# Antibody Fv design against a bacterial HicB-like antitoxin

The target was a bacterial protein containing a HicB-like antitoxin domain, and the sequence used may cover only one domain of it.

Target sequence: MRYPIVVHKDSDSDYGVTVPDIPGCFSAGDTLDTAIENAIEAIECHVEGLLIDGEDIPQPGFAEVHHQNPDFEGGTWAIASVDLSKLSGKAKRINITVPERLLTKIDAKATELGENRSNFLVTAAMEYMSKSV

The site combined an acidic helical face (N38 to D53) with strand residues including D14, F26 and A28, and loop residues including P23, G24, E55, N69 and D71. The binder was an antibody Fv.

Starting Fv: VH: EVQLQESGPSLVKPSQTLSLTCSVTGDLNYRIYLSWIRKFPGNKLEYMGYISSKGGTYYHPSLKSRISITRDTSKNQYYLQLNSVTTEDTATYYCARNTLYYWGQGTSVTVSS VL: DIVLTQSPATLSVTPGDSVSLSCRASQSIYNYLHWYQQKSHESPRLLIKYASERMSGIPSRFSGSGSGTDFTLSINSVETEDFGMYFCQQLKQMNFTFGGGTKLEIK

Modelled complex:
């Protein structure tokens, strides 16, 4: 899953990071790189806690929508990629049967998005389950 | 499930250091952002700070000169130290995880001579 | 800092009454507000996240509403187990300030 993040720096402070789609999820770092790394960790910890507690996972919104919010004006935007397949909670290895041509398309799309097969499938399943039917 | 339990002395003398422990039990494959919060007599709540799963800290500016939050990952314990306490530090102290969704039971601390 | 002002400070009611608790922010916090319940000798319990979303296991008689600066926690048909303190908390700023609380007590 990919969450937009916005990085701010006051003149005398560390870099602060806000996650617009997860209000209350903040991080900081003494450099831009460490602030972004710490934001990924903060999101992973928050999502892990929600999974353990049986709560819904916040879905990432689009960065373009958040760019319109004046509270984020002047910030540096980035994308935090979270690999759901490596999150805490005891992962189970499973086997599934997928038509060969479809699996090729799945792997091609996962690679295009910078994801591995497991994370792609887990994210897609979570998105499908979040829809009203 | 992950459980949080605060422990430490119930009485501390002025000018001493208050030292509290938050013990984490249950499903320990879980990474934790651990926060400390206190509730004063009269029901005023104050956020004190956190420690990340990588050991990075944030402290409330009003406490930054006196507070230290640390951890021992081998024991799954998190520590609060508050230096140079006064009677105004009398409160119930809580640890909480994951942006304050879940809180420990709290431990009451009185600062008195 | 964002100041949260809760009113009333105390609300005395009979079980079965419906009530509304107010939280006002000193600046817009959008929907970045949590509501907590704290009974005597217990830790705070998160009731409502993001102004209006009930936590799992919270009875449907609790509801939250509002955005911007004015927020309301509503309890339809108060039960005896609902008496205690209620706090709001802002999530816009990293220092996570809290309101002063509303005590819900039996009349």
């Amino acid at each position: 899953m990919r969450y937009p993040i916005v990085v701010h720096k006051d003149s005398d402070s560390d870099y602060g990071v806000t996650v617009p789609d997860i209000p209350g999820c903040f991080s900081a770092g003494d450099t831009l790189d460490t602030a972004i790394e710490n934001a990924i960790e903060a999101i992973e910890c928050h999502v892990e806690g929600l999974l353990i507690d049986g709560e819904d996972i916040p879905q990432p919104g689009f960065a373009e929508v958040h760019h319109q919010n004046p509270d984020f004006e002047g910030g540096t935007w980035a994308i935090a990629s979270v690999d759901l397949s490596k999150l805490s909670g005891k992962a189970k290895r499973i086997n599934i049967t997928v038509p060969e041509r479809l699996l090729t398309k799945i792997d091609a799309k996962a690679t295009e998005l910078g994801e591995n097969r497991s994370n792609f499938l887990v994210t897609a399943a979570m998105e499908y389950m979040s829809k009203s039917v | 499930e992950v459980q949080l339990q605060e422990s430490g002395p119930s009485l501390v003398k002025p000018s001493q250091t208050l030292s509290l422990t938050c013990s984490v039990t249950g499903d320990l494959n879980y990474r934790i952002y651990l926060s400390w919060i206190r509730k004063f007599p009269g029901n005023k709540l104050e956020y004190m700070g956190y420690i990340s799963s990588k050991g990075g800290t944030y402290y409330h500016p009003s406490l930054k000169s006196r507070i230290s939050i640390t951890r021992d990952t081998s024991k799954n314990q998190y520590y609060l130290q508050l230096n140079s306490v006064t009677t105004e530090d009398t409160a119930t102290y809580y640890c909480a995880r994951n942006t304050l969704y879940y809180w420990g039971q709290g431990t009451s601390v009185t600062v008195s001579s | 800092d964002i100041v949260l002002t809760q009113s009333p400070a105390t609300l005395s009611v009979t079980p079965g009454d419906s009530v509304s608790l107010s939280c006002r922010a000193s600046q817009s916090i959008y929907n970045y507000l949590h509501w907590y319940q704290q009974k005597s000798h217990e830790s705070p319990r998160l009731l409502i996240k993001y102004a209006s979303e009930r936590m799992s296991g919270i009875p449907s008689r609790f509801s939250g509403s509002g955005s911007g600066t004015d927020f309301t926690l509503s309890i339809n048909s108060v039960e005896t187990e609902d008496f205690g303190m209620y706090f709001c908390q802002q999530l816009k700023q990293m220092n996570f300030t809290f309101g002063g609380g509303t005590k819900l007590e039996i009349k």

H: and L: mark heavy- and light-chain residues, numbered sequentially along each chain, and unprefixed residues belong to the target. Every structure and effect on binding here came from computation, not experiment. Each candidate was made from, and compared with, the best design at that point, called the parent.

## E41 and the N69–D71 loop

H:S52→L, in CDR-H2, gave a predicted gain. Serine had only grazed E41, whereas leucine packed against N38, E41 and A42, probably filling space that a small side chain left open. H:Y33 and H:Y50 also gained hydrogen bonds to the backbone of F26 and A28 respectively, and H:K64 formed a salt bridge with D14. H:Y33 lost its packing on C45, and H:S53 kept only its backbone bond to E41. This candidate became the parent.

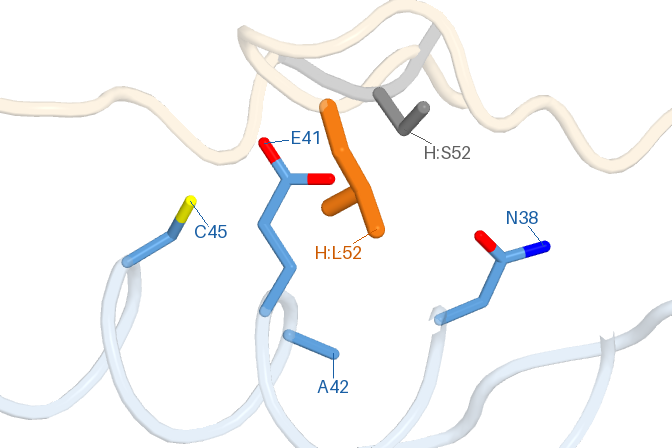
H:S52→L beside N38, E41, A42 and C45, with the old side chain gray, the new one orange and target residues blue. These views use one predicted model apiece and draw its polar contacts as dashes; the text follows the consensus of the predictions, so the two can differ.

H:S53→F + L:Y30→Q left predicted binding essentially unchanged. Position H:53 bonded to E41 through its backbone, which phenylalanine could do equally well. In CDR-L1, tyrosine had hydrogen-bonded to N69 and D71 and packed on D71; glutamine retained just the bond to D71, which may have been enough. The parent was kept.

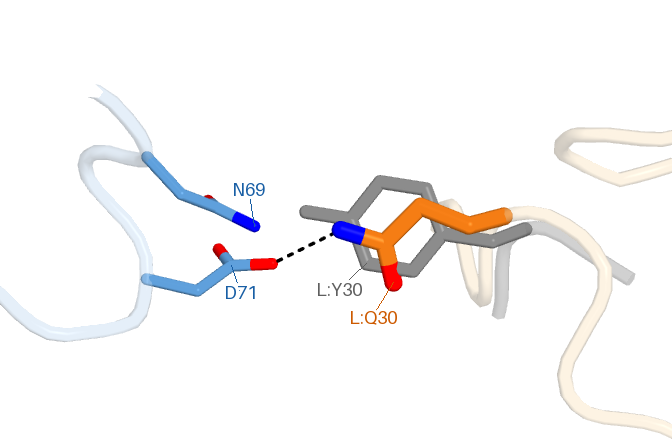
L:Y30→Q with target residues N69 and D71.

## The acidic helix from E44 to D53

A predicted gain came from H:I32→S + H:Y101→R. In CDR-H3, tyrosine had rested on H46 and L50, while arginine packed on D53 and formed salt bridges with D53 and E55. Position H:32 made only marginal contact with C45 either way. Around them, H:Y102 gained a hydrogen bond to D53 and H:R31 packed on E48, while the links from H:R97 to D53, H:N98 to H46 and H:Y50 to A28 disappeared. A positive charge among these carboxylates was the likelier cause, although neither mutation was tested alone. Both were carried forward.

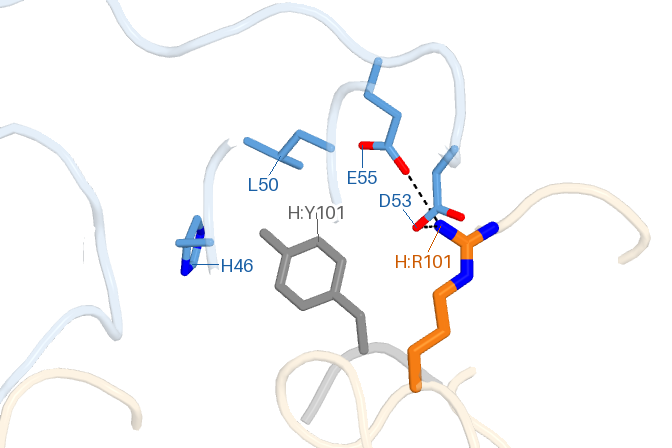
H:Y101→R with target residues H46, L50, D53 and E55.

H:R31→L + H:Y58→P + L:Y30→P produced a large predicted loss. The CDR-H1 arginine had formed salt bridges with E44 and E48, bonded to E48 through its backbone, and packed on both as well as on C45 and L87. Leucine removed a like-charge approach to K86 but kept only the packing on C45 and E48. Proline at L:30 gave up the bonds to N69 and D71, proline at H:58 traded a faint touch on A28 for packing on S27, and H:Y33 came off A42. Lost polar contacts, possibly compounded by proline's backbone constraints, could explain the result. The candidate was dropped.

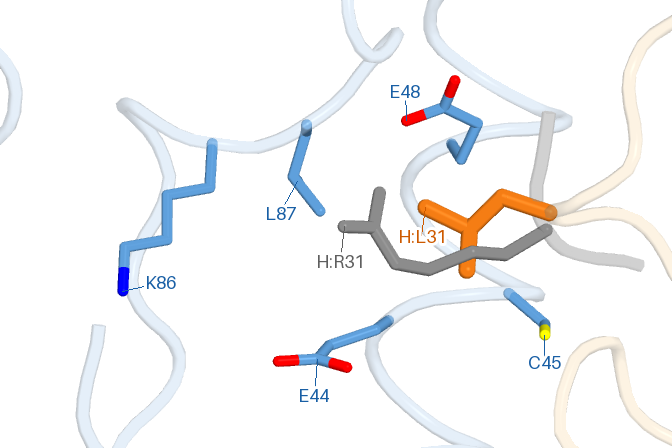
H:R31→L with target residues E44, C45, E48, K86 and L87.

## Around F26, N38 and P23

With L:M94→E, in CDR-L3, there was no appreciable predicted change. Glutamate packed on F26 as methionine had, suggesting that this contact did not require a wholly nonpolar side chain. Packing of H:R101 on D53 and of L:F96 on G24 lapsed at little apparent cost. The parent stayed.

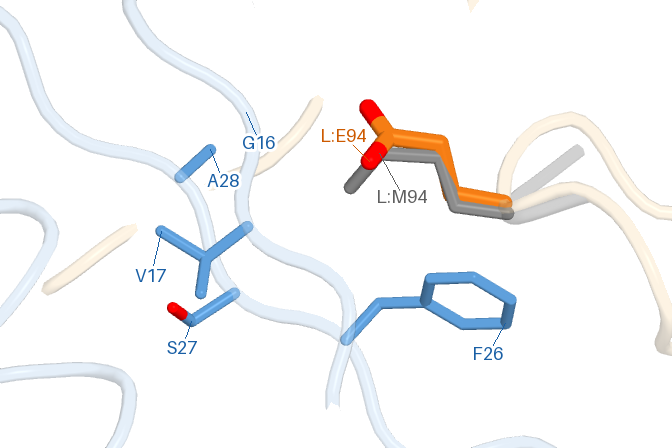
L:M94→E with target residues G16, V17, F26, S27 and A28.

H:Y30→F + H:Y50→R was also neutral in the prediction. Position H:30 moved from packing on E48 to packing on N119, outside the main site, and arginine at H:50 lost the tyrosine's bond to the F26 backbone. New contacts joined H:L28 to A91, H:S53 to E41 and L:M94 to A28, while H:R101 and L:F96 lost packing on D53 and G24. These exchanges may have cancelled out, and neither mutation was retained.

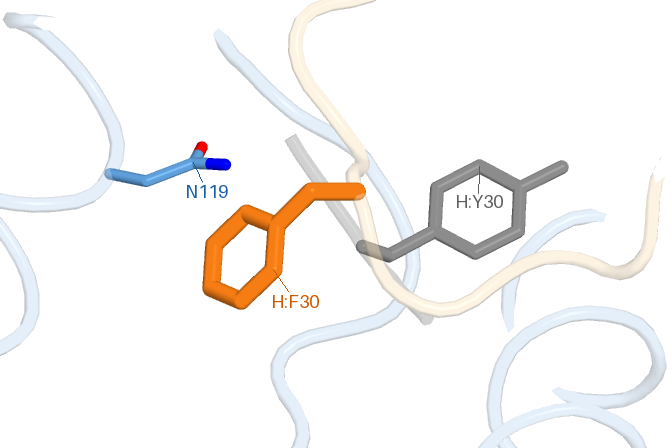
H:Y30→F with target residue N119, the old binder laid onto the new pose.

For H:G56→D + H:N98→A, the predicted loss was large. Aspartate packed on N38, which glycine had scarcely reached, and alanine lost the asparagine's faint contacts with G49 and D53. H:S53 regained a hydrogen bond to E41. These small shifts did not explain the size of the loss. A new negative charge near E41 may have been unfavorable, or H:N98 may have supported the shape of CDR-H3. The pair was discarded.

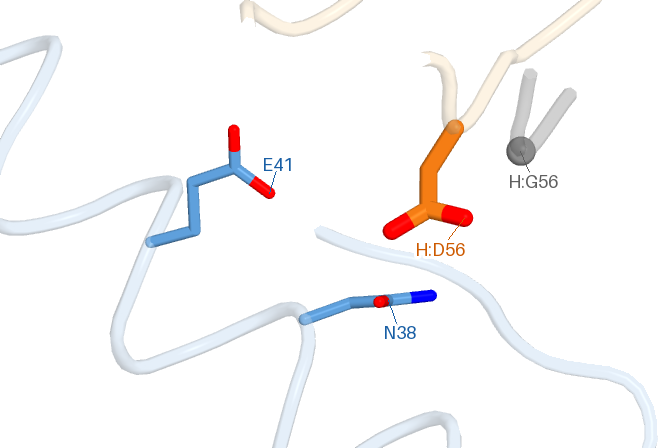
H:G56→D with target residues N38 and E41.

L:Y32→D brought neither a predicted gain nor a loss. Aspartate still packed on P23, so the aromatic ring seemed dispensable at this CDR-L1 position. The parent kept its tyrosine.

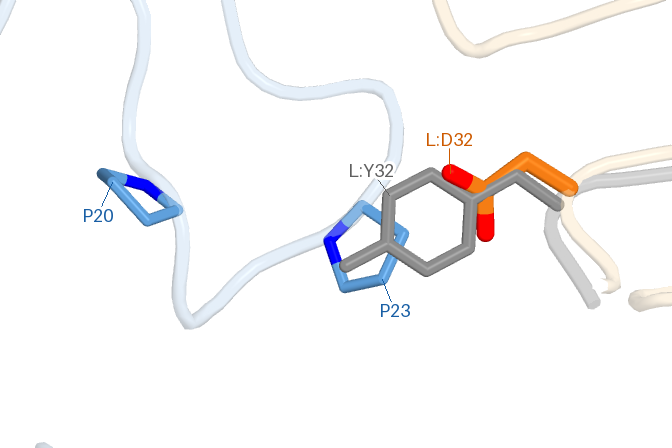
L:Y32→D with target residues P20 and P23.

## Polar contacts at D71 and E44

L:Y30→R + L:Q93→Y led to a predicted loss. Despite its positive charge, arginine bonded only to N69 and lost the contact with D71. Position L:93 stayed at the fringe of F26, and H:Y33 lost its packing on A42. Since the earlier glutamine had kept D71 and been tolerated, D71 looked the more important partner, though both comparisons included a second mutation. The candidate was set aside.

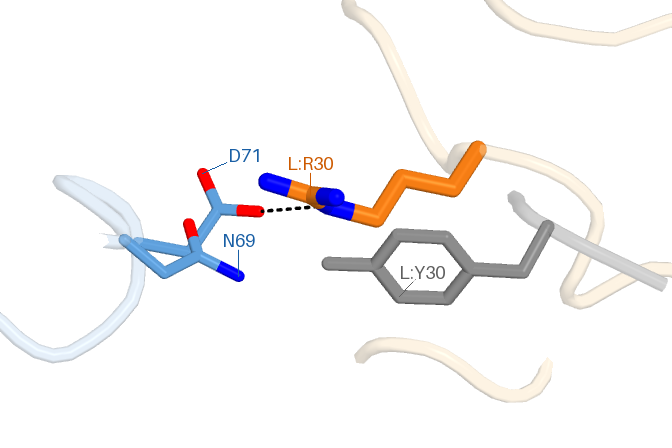
L:Y30→R with target residues N69 and D71.

H:R31→K held predicted binding about level. Lysine preserved the E44 salt bridge and the packing on E44 and C45, but gave up E48 and L87 and no longer lay close to K86. H:R101 lost packing on D53, and H:Y102 its bond to that residue. Together with the leucine candidate, this suggested that a positive charge reaching E44 was the main requirement at H:31. Arginine remained in the parent.

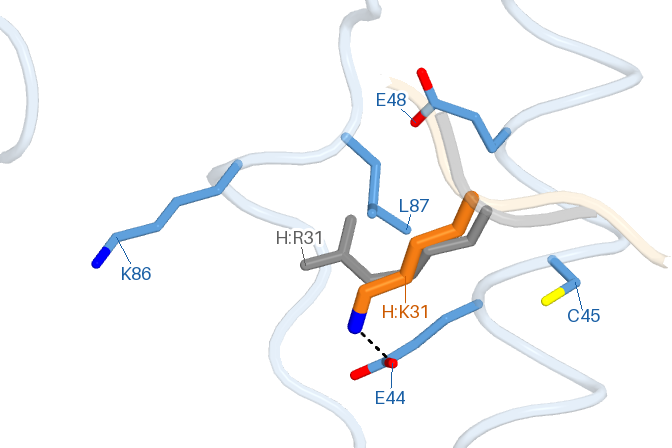
H:R31→K with target residues E44, C45, E48, K86 and L87.

A large predicted loss followed H:S53→N + L:K92→I. Asparagine maintained the backbone bond to E41. The CDR-L3 lysine, however, had packed on D71 and formed a salt bridge with it, whereas isoleucine merely brushed F26. L:Y30 also lost its bond to D71, H:Y102 its bond to D53, and H:Y33 its packing on A42. Release of D71 was the most plausible cause, although a contribution from H:53 could not be excluded. Neither mutation was kept.

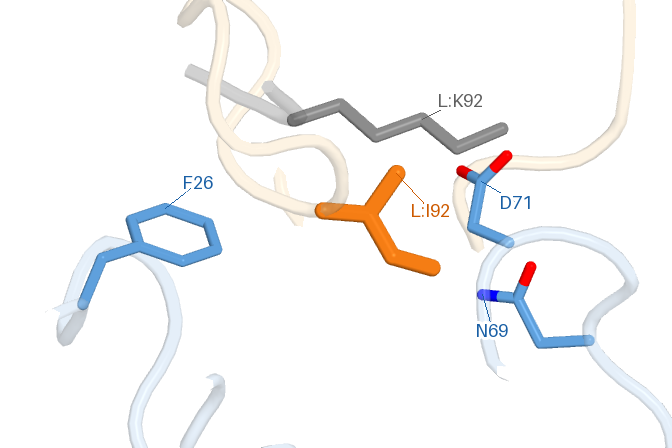
L:K92→I with target residues F26, N69 and D71.

## The P23–F26 patch and CDR-H2

H:G56→S + L:L91→F + L:M94→Q yielded a predicted gain. Leucine at L:91 had packed on G24 and shared a backbone hydrogen bond with it; phenylalanine lacked that bond but covered both P23 and G24. Glutamine at L:94 kept the packing on F26, and serine at H:56 lay lightly against N38 and E41 without the charge that aspartate had brought. H:L52 and H:R101 lost packing on N38 and D53, and L:Y50 lost its bond to the P23 backbone. A flat ring fitting the proline–glycine surface was a reasonable explanation, but no mutation was isolated. All three entered the parent.

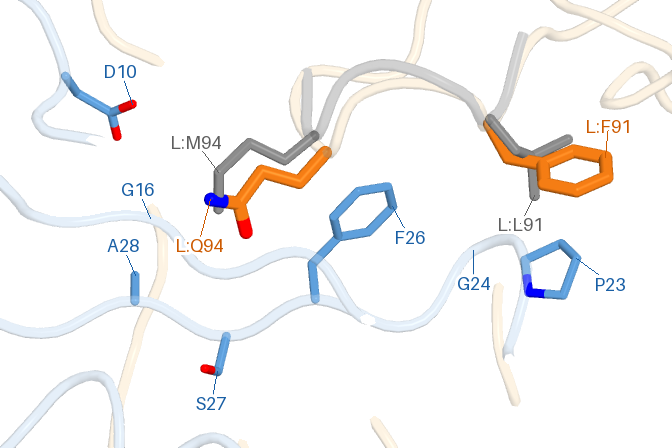
L:M94→Q and L:L91→F with target residues D10, G16, P23, G24, F26, S27 and A28.

H:Y33→L + H:S53→R + H:K54→R registered a predicted loss. Both arginines kept the backbone bonds to E41, and H:54 still packed on it, but neither added a salt bridge. Leucine could not replace the hydrogen bond from H:Y33 to the F26 backbone and only skimmed C45. H:R31 lost its packing and salt bridge with E44, which probably also outweighed a new bond from H:N98 to the G49 backbone. The parent was unchanged.

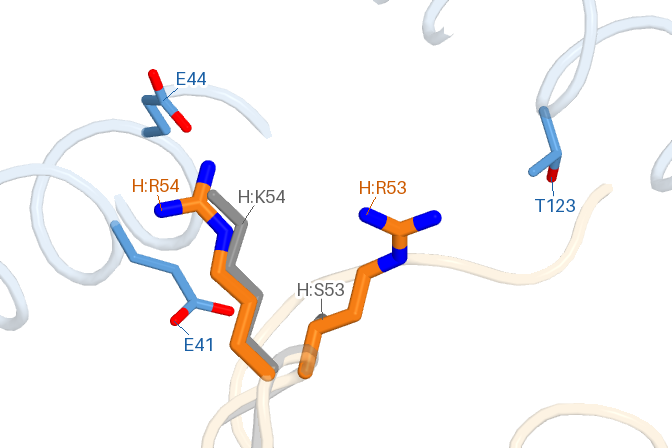
H:K54→R and H:S53→R with target residues E41, E44 and T123, the old binder laid onto the new pose.

L:F91→W resulted in a predicted loss. Tryptophan packed on G24 but no longer on P23, and H:Y58 came off A28, although H:R101 regained packing on D53 and L:Y50 its bond to P23. The larger ring apparently fitted this surface less well, so phenylalanine stayed.

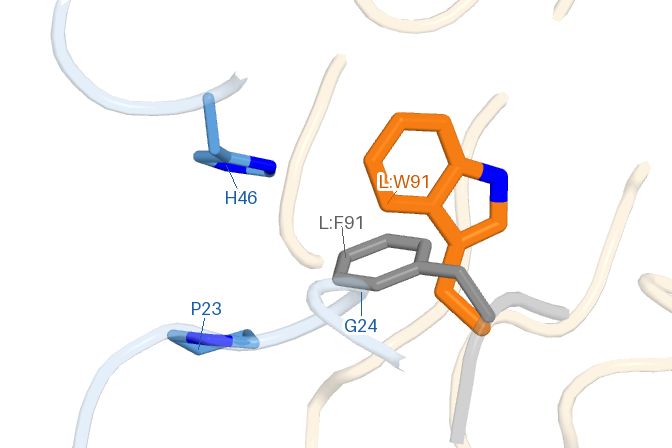
L:F91→W with target residues P23, G24 and H46.

## The resulting design

The best design carried H:I32→S + H:S52→L + H:G56→S + H:Y101→R + L:L91→F + L:M94→Q. It showed a large predicted gain over the start, with a confidently modelled interface.

Final Fv: VH: EVQLQESGPSLVKPSQTLSLTCSVTGDLNYRSYLSWIRKFPGNKLEYMGYILSKGSTYYHPSLKSRISITRDTSKNQYYLQLNSVTTEDTATYYCARNTLRYWGQGTSVTVSS VL: DIVLTQSPATLSVTPGDSVSLSCRASQSIYNYLHWYQQKSHESPRLLIKYASERMSGIPSRFSGSGSGTDFTLSINSVETEDFGMYFCQQFKQQNFTFGGGTKLEIK

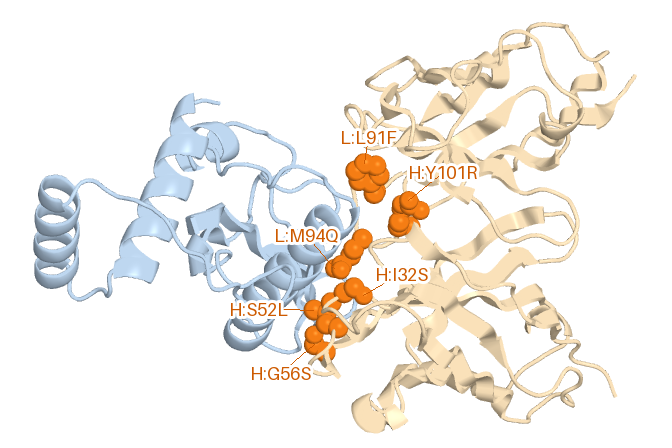
The whole final complex, with the target pale blue, the binder pale orange and side chains that differ from the start as orange spheres.

## What the target wants

The predictions favored positive side chains placed to reach specific carboxylates: arginine or lysine at H:31 for E44, arginine at H:101 for D53, and lysine at L:92 for D71, supported by a hydrogen-bonding residue at L:30. Framework residues H:K64 and L:K49 added salt bridges to D14 and E55.

Between these charged anchors, they favored leucine at H:52 against E41 and A42, phenylalanine at L:91 over P23 and G24, and tyrosine at H:33 bonding to the F26 backbone. Positions L:32 and L:94 tolerated polar or acidic replacements.

Candidates fared worse in prediction when they lost hold of E44 or D71, carried prolines at H:58 and L:30, paired aspartate at H:56 with alanine at H:98, or enlarged L:91 to tryptophan. Arginines that formed no new salt bridge brought no evident benefit. Only the H:52 leucine gain and the L:91 tryptophan loss came from single mutations, so the other gains and losses apply to combinations.